# Designing a minibinder for gamma-glutamylcyclotransferase

The target was gamma-glutamylcyclotransferase from Spirulina, possibly a single domain of the protein. Its binding site combined short helices, a strand and several loops, with leucines lying among charged side chains.

Target sequence: MVDLFVYGTLKPGEMNYAAYCGDRPHSFEPAWVWGQLFHLPRQGYPALTPGQEKVEGILFHFDDPEVLAAIDPLETYEEGRSPLLNEYERQRQEIFSPAGTTLGEAWIYIMALSRVMAHGGIWIPSGRWSGIDHPPKGLTGAGLA

Starting binder, 63 residues: SREERRRALEELVIAWAEVAITDSHKLHKKIKAGDYAQARTVARLIRDTLEDIIRTIEALEAL

Predicted starting complex, target first:
């Protein structure tokens, strides 16, 4: 079992869901995490930094223990590789139901604030990212948590 | 102060350099996969990042 929280293009109904999540046995539920959410206007996808704001997303429950091996390359992440080659880092973090009750810990892909700022990140005060509100600018399938 | 400003600009250049490194890695992968349209998009992002770096270095030289 692998629990993964997503907040961007991997969410059901977003552009990468079908290819990376939809073809595997899974369930999902709405959830949120503490952080701060940005849109990366040059890249066309979001990033989450550490912070104290509510960031909404989806908690996936995957049966396949190898799912992260498929998703890590999409996020330009590899465990044990120099951080200079990783766009996102993967960590465990506490996840909450919409009611604010803990759902335990799950994997999440985060980006350092300095990298978000270098991307010209635009803060999303609502804590909700949607591809409809942020149409893609040419990059697909890269750095897309 | 001038030292605080210098440090902030240096940190910004370093962060942009790190973005250029990961984008170069993406470019390498797109070329190997034959995805030339995406490779071109990534190359343009690298170019734009380098232009930002140059402008910021010019600001550092002016301190």
């Amino acid at each position: 079992m692998v629990d993964l929280f997503v907040y961007g293009t991997l969410k059901p109904g977003e552009m990468n869901y079908a290819a990376y999540c939809g073809d595997r046995p899974h369930s999902f539920e709405p959830a949120w995490v503490w952080g701060q959410l940005f849109h990366l206007p040059r890249q066309g996808y979001p990033a989450l930094t550490p912070g104290q704001e509510k960031v909404e997303g989806i908690l996936f429950h995957f049966d396949d223990p190898e799912v992260l091996a498929a998703i890590d390359p999409l996020e330009t992440y590899e465990e044990g590789r120099s951080p200079l080659l990783n766009e996102y880092e993967r960590q465990r973090q506490e996840i909450f139901s919409p009611a604010g009750t803990t759902l335990g810990e799950a994997w999440i892909y985060i980006m350092a604030l300095s990298r978000v700022m270098a991307h010209g990140g635009i803060w999303i005060p609502s804590g909700r990212w949607s591809g409809i509100d942020h149409p893609p600018k040419g990059l697909t399938g890269a750095g897309l948590a | 102060s001038r030292e605080e400003r210098r440090r902030a600009l240096e940190e910004l250049v370093i962060a942009w350099a790190e973005v250029a490194i990961t984008d170069s890695h993406k470019l390498h992968k797109k070329i190997k996969a034959g995805d030339y349209a995406q490779a071109r998009t990534v190359a343009r992002l690298i170019r734009d990042t380098l232009e930002d770096i140059i402008r910021t270095i010019e600001a550092l030289e002016a301190l």

The binder's first helix ran past target Leu84, Glu87 and Arg115, while its second faced target Arg42 and the loop around Leu139. Every structure and effect described here was computed by a predictive model, and none was measured. Each variant was built on the best design so far, called the baseline, and compared with it. All edits were to the binder.

## Variant 1

In p.Asp23Asn/p.Val42Met, the original Asp23 lay near the like-charged target Glu87, and Val42 grazed target Leu139. The edits left the predicted hold on the target looser than the baseline's. No reliable binding arrangement emerged, so any benefit from removing the repulsion went unseen.

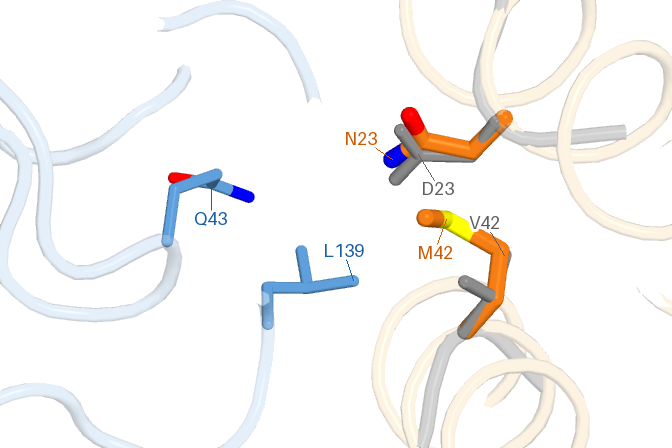
Edits p.Asp23Asn/p.Val42Met overlaid on the earlier pose near target Gln43 and Leu139, with old side chains gray, new ones orange and target residues blue. Here and below, any dashes link polar atoms that lie close in one sampled model; a bond that most other predictions lack is treated as absent in the text.

## Variant 2

The pair p.Val19Ser/p.Lys29Gln replaced a valine resting against target Arg115 and His119 and a lysine brushing target Pro73. Predicted binding afterwards was about the same, and the baseline stayed. Ser19 kept the His119 contact and hydrogen-bonded to Arg115, while Gln29 made no lasting contact. Binder Asp23 gained a salt bridge to Arg115, but binder Thr22 traded its hydrogen bond with that arginine for bonding to the target Leu84 backbone. Gains and losses perhaps cancelled.

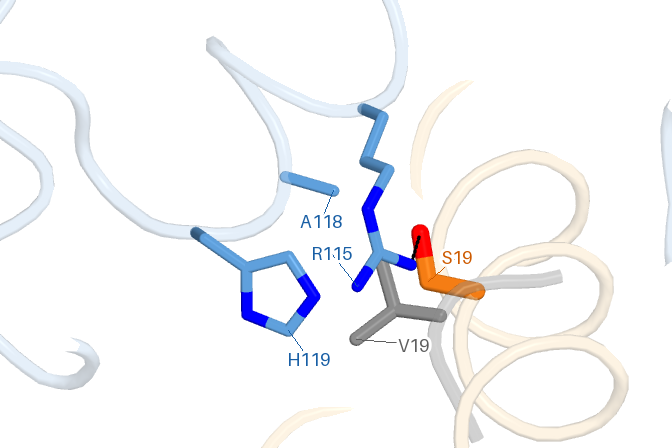
Edit p.Val19Ser beside target Arg115, Ala118 and His119.

## Variant 3

Before p.Ile21Ala/p.Gln38Lys, Ile21 packed against target Leu84, and Gln38 hydrogen-bonded to the backbone of target Gly138 and Thr140. With these edits, the modelled complex was weaker. Its geometry was uncertain, but alanine may have left the leucine poorly covered, or lysine may have suited the loop badly.

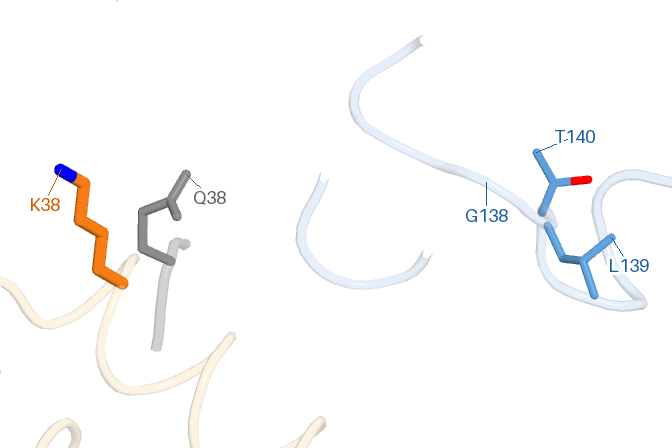
Edit p.Gln38Lys beside target Gly138, Leu139 and Thr140.

## Variant 4

The edits p.Glu18Asp/p.Val19Ile changed Glu18, which touched target Leu84 and made a backbone hydrogen bond with target Arg115, and Val19, which lay against Arg115 and target His119. They left the expected hold essentially as it was, and were not kept. The shorter Asp18 only skimmed its partners, whereas Ile19 additionally reached target Ala118, possibly compensating.

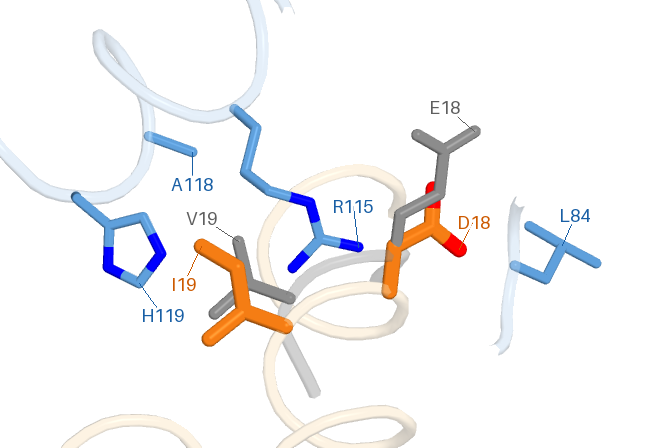
Edits p.Glu18Asp/p.Val19Ile among target Leu84, Arg115, Ala118 and His119.

## Variant 5

In p.Lys26Leu/p.Thr41Ser, the outgoing lysine had a salt bridge to target Glu87, a hydrogen bond to target Tyr45 and packing with target Thr76 and Ala142. Thr41 rested on target Gly138 and Leu139. Predicted binding after the edits was weaker. The binder could not be placed with confidence. Leucine can make neither of lysine's polar interactions, a plausible cause, although Ser41 may have contributed.

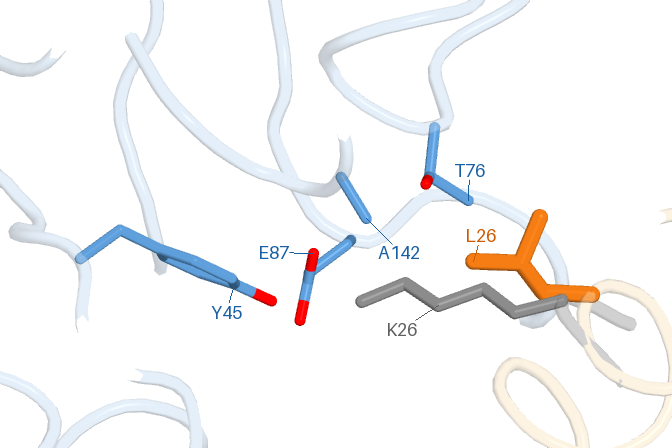
Edit p.Lys26Leu overlaid on the earlier pose, with target Tyr45, Thr76, Glu87 and Ala142.

## Variant 6

The pair p.Thr22Asp/p.Asp48His altered Thr22, which nestled against target Leu85, Asn86 and Arg115 and hydrogen-bonded to the last, and Asp48, which just reached target Arg42. Once they were introduced, the computed complex was weaker. No dependable structure resulted. A carboxylate at position 22 might have been costly to bury so near target Glu87.

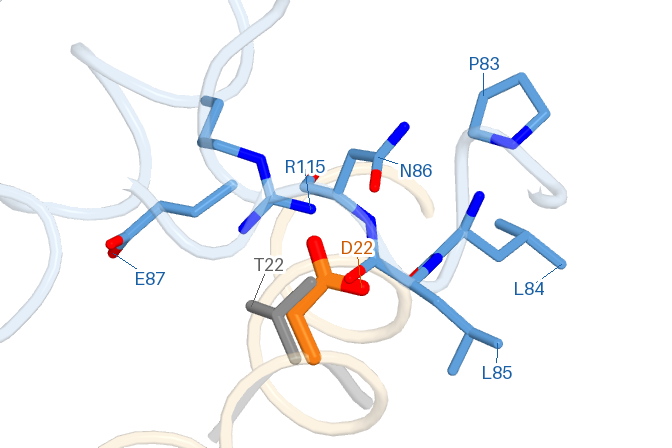
Edit p.Thr22Asp overlaid on the earlier pose, with target Pro83 through Glu87 and Arg115.

## Variant 7

With p.Glu18Asp/p.Asp23Tyr, the binder gave up the glutamate touching target Leu84 and Arg115 and the aspartate near target Glu87. This loosened the predicted hold, and left the pose unresolved. Since Asp18 had been tolerated in variant 4, the bulky Tyr23 was the likelier cause.

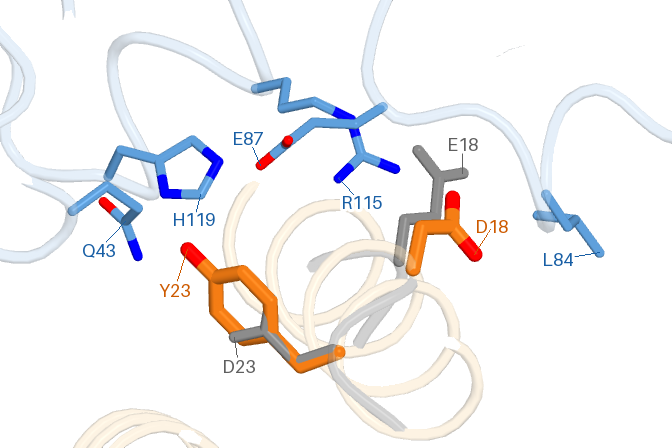
Edits p.Glu18Asp/p.Asp23Tyr overlaid on the earlier pose, with target Gln43, Leu84, Glu87, Arg115 and His119.

## Variant 8

The edits p.Ile21Tyr/p.Thr22Tyr replaced neighbours that together covered target Leu84 through Asn86 and Arg115. Binding afterwards was predicted to be weaker. The model gave no trustworthy arrangement, perhaps because adjacent aromatic rings were too large for this closely fitted patch.

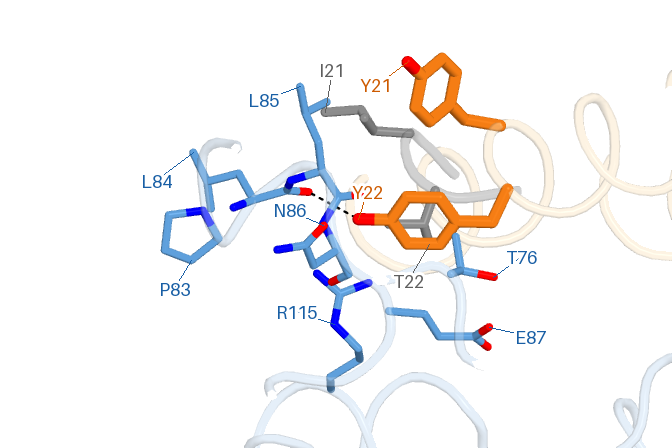
Edits p.Ile21Tyr/p.Thr22Tyr beside target Thr76, Pro83 through Glu87, and Arg115.

## Variant 9

The pair p.Asp23Asn/p.Asp52Asn neutralized Asp23, near target Glu87, and Asp52, which formed a salt bridge with target Arg42. When it was introduced, the modelled complex was weaker and its geometry unclear. Loss of the salt bridge was a reasonable suspect, but Asn23 had also accompanied the decline in variant 1.

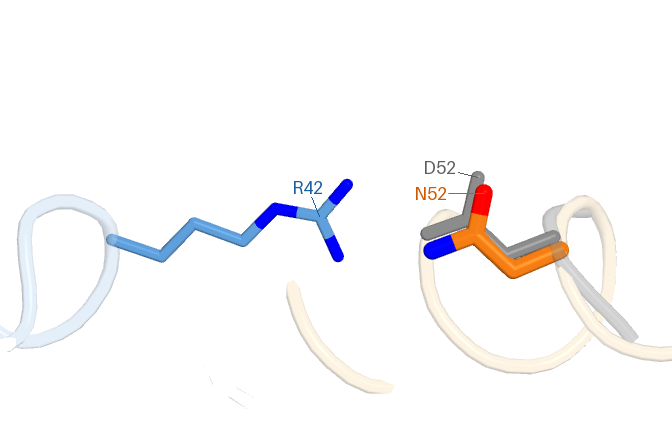
Edit p.Asp52Asn overlaid on the earlier pose beside target Arg42.

## Variant 10

In p.Lys26Arg/p.Leu45Trp, the original lysine engaged target Tyr45, Thr76, Glu87 and Ala142, and the leucine lay against target Arg42 and Leu139. The edits tightened the predicted hold, and this became the baseline.

Arg26 preserved the Glu87 salt bridge and Tyr45 hydrogen bond, added a hydrogen bond to Thr76 and touched Leu139. Trp45 packed against target Gln43 and Leu139 and hydrogen-bonded to the Arg42 backbone. Arginine can donate hydrogen bonds in several directions, and tryptophan combines a broad surface with a donor of its own. Either or both could have supplied the gain.

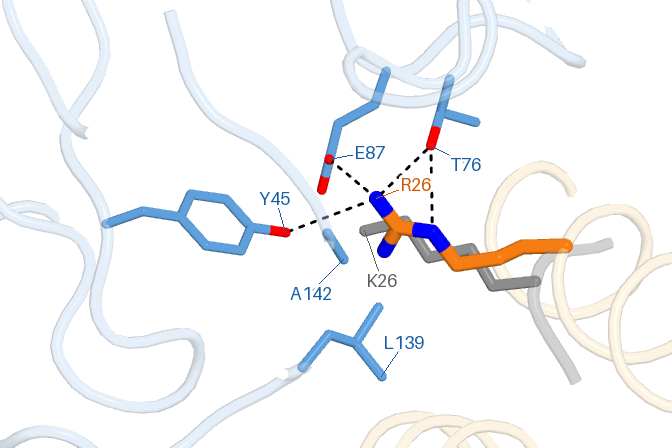
Edit p.Lys26Arg among target Tyr45, Thr76, Glu87, Leu139 and Ala142.

## Variant 11

The edits p.Val19Phe/p.Gln38Val replaced residues that now rested on target His119 and Leu139, respectively. Predicted binding afterwards was far weaker, with no credible placement of the binder. Position 19 had accepted serine and isoleucine, so phenylalanine may have exceeded the available room. Valine, a poor helix former, could also have hurt at position 38.

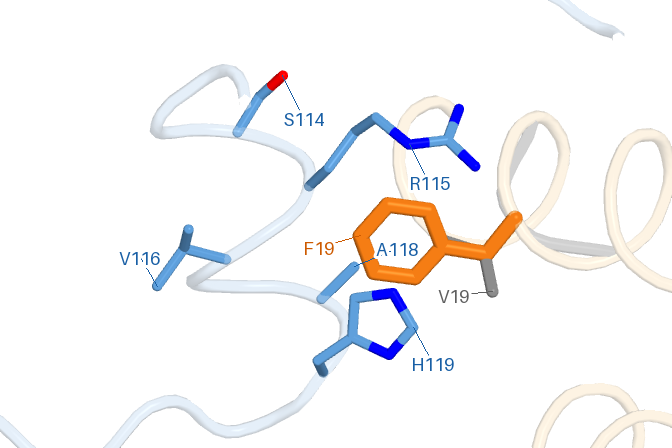
Edit p.Val19Phe overlaid on the earlier pose, with target Ser114, Arg115, Val116, Ala118 and His119.

## Variant 12

The pair p.Trp45Asp/p.Asp52Glu changed the tryptophan contacting target Arg42, Gln43 and Leu139 and the aspartate paired with Arg42. With both introduced, the computed complex was much weaker. No firm pose was found. Glu52 retained its charge, whereas Asp45 lost both the ring and its donor, making it the more probable cause.

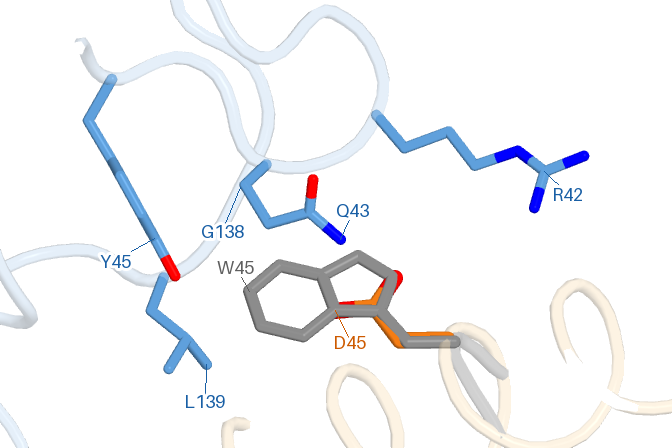
Edit p.Trp45Asp overlaid on the earlier pose, with target Arg42, Gln43, Tyr45, Gly138 and Leu139.

## Variant 13

In p.Arg26Lys/p.Trp45Asp, the outgoing arginine bonded to target Tyr45, Thr76 and Glu87, and the tryptophan covered target Gln43 and Leu139. The edits left the expected hold looser and the arrangement uncertain. Lys26 had supported a defined pose alongside the starting Leu45, which again suggested that aspartate suited position 45 poorly.

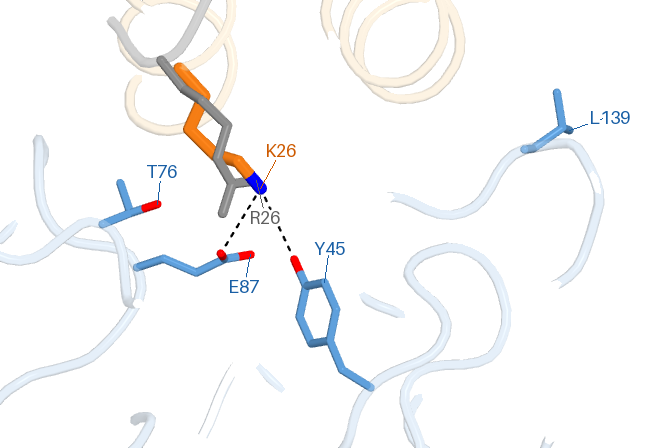
Edit p.Arg26Lys beside target Tyr45, Thr76, Glu87 and Leu139.

## Variant 14

The edits p.Arg26Asn/p.Thr41Ile replaced the arginine linking target Tyr45, Thr76 and Glu87 and the threonine against target Gly138. Modelled binding afterwards was weaker, and the structure unreliable. Short, neutral asparagine could not supply the salt bridge, echoing Leu26, though both variants also changed position 41.

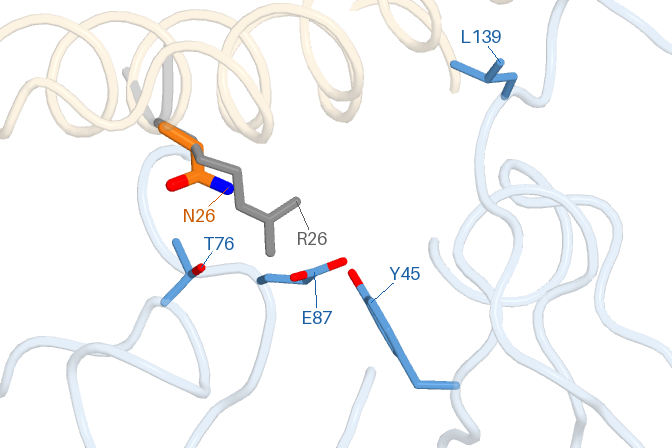
Edit p.Arg26Asn beside target Tyr45, Thr76, Glu87 and Leu139.

## Variant 15

Before p.Gln38Gly/p.Ala59Glu, Gln38 leaned on target Leu139, and Ala59 had no persistent target contact. When the edits were introduced, the predicted complex was tighter, and both were carried into the baseline. Neither new residue steadily touched the target, so the contacts did not explain the gain.

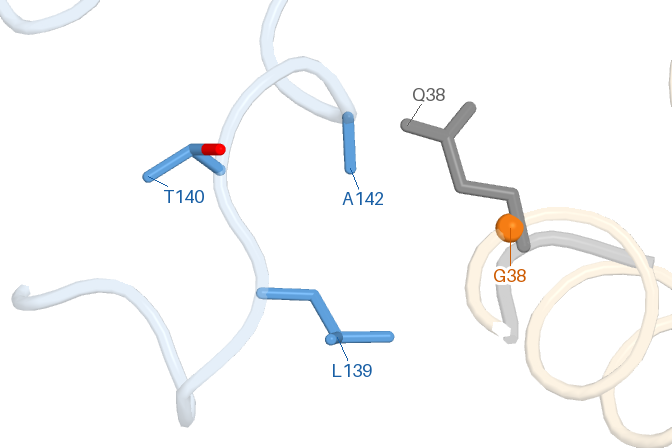
Edit p.Gln38Gly near target Leu139, Thr140 and Ala142.

## Variant 16

In p.Trp16Gln/p.Glu18Asp, the original tryptophan packed against target Ala118 and hydrogen-bonded to its backbone, while Glu18 touched target Leu84. The edits left the predicted hold far tighter, giving a new baseline.

Gln16 still met Ala118, without the hydrogen bond, and Asp18 still met Leu84. Binder Leu12 gained contact with target Met117, while binder Thr22 lost its packing on target Leu85. Removing the bulky ring may have let the helix settle differently. Asp18 had brought no evident gain in earlier pairings, which pointed toward Gln16 or the combination without isolating either.

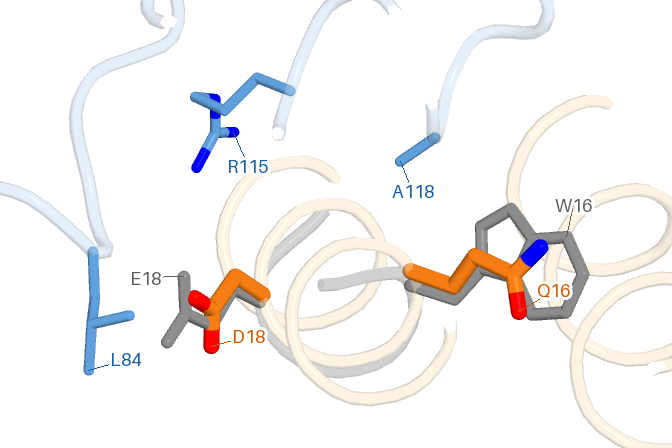
Edits p.Trp16Gln/p.Glu18Asp beside target Leu84, Arg115 and Ala118.

## Variant 17

The pair p.Thr41Val/p.Asp48Gly changed a threonine skimming target Thr140 and Gly141 and an aspartate resting on target Arg42. Expected binding afterwards was about the same, so the baseline stood. Val41 brushed target Leu139, Gly48 scarcely met Arg42, and binder Val19 regained contact with target Arg115. Both edited positions appeared peripheral in this design.

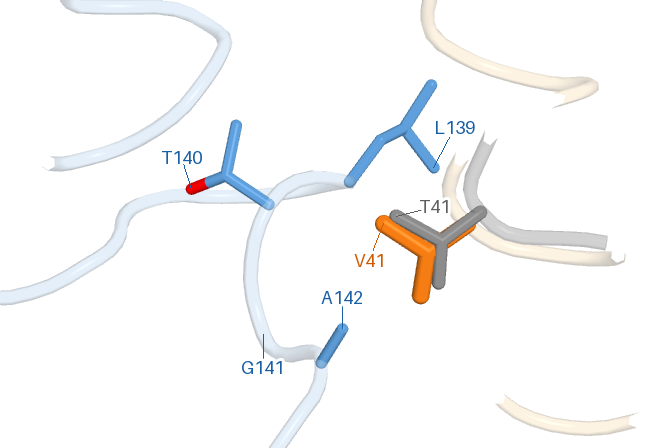
Edit p.Thr41Val near target Leu139 through Ala142.

## The resulting design

The best design was variant 16, carrying p.Trp16Gln/p.Glu18Asp/p.Lys26Arg/p.Gln38Gly/p.Leu45Trp/p.Ala59Glu. It had a confidently modelled interface and was predicted to bind far better than the start.

Final sequence: SREERRRALEELVIAQADVAITDSHRLHKKIKAGDYAGARTVARWIRDTLEDIIRTIEELEAL

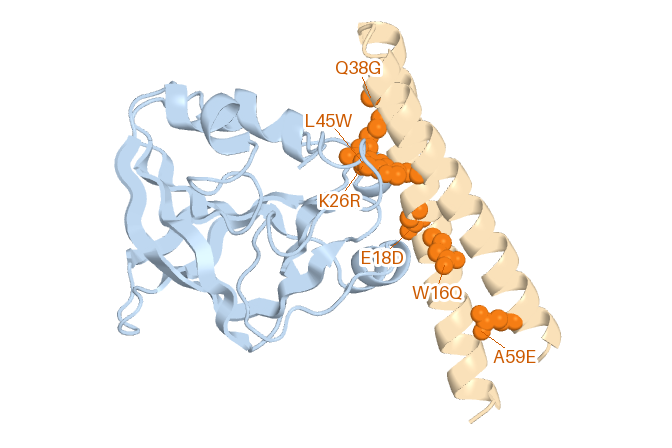
The whole final complex, with the target pale blue, the binder pale orange and side chains that differ from the start as orange spheres.

## What this target wants from a binder

Because edits came in pairs, these preferences remained inferences. On the first helix, the predictions favored a long, positive side chain at position 26, with arginine bonding to target Tyr45, Thr76 and Glu87. They favored keeping Ile21 against target Leu84, the small, polar Thr22 between the Leu84 backbone and target Arg115, and a modest side chain at 19 beside target His119. Gln16 with Asp18 was preferred to the original pair. Binder His25, never varied, hydrogen-bonded to target Arg81.

On the second helix, the predictions favored tryptophan at 45, against target Arg42, Gln43 and Leu144, and Asp52 paired with Arg42. Gly38 with Glu59 was favored for reasons that stayed unclear.

The changes to avoid, as predicted, were aromatic rings at 19 and 21 through 23, alanine at 21, aspartate at 22 or 45, lysine or valine at 38, and loss of charge at 26 or 52. Even Asp23, despite its like-charged target neighbour Glu87, was best left alone among the options tried.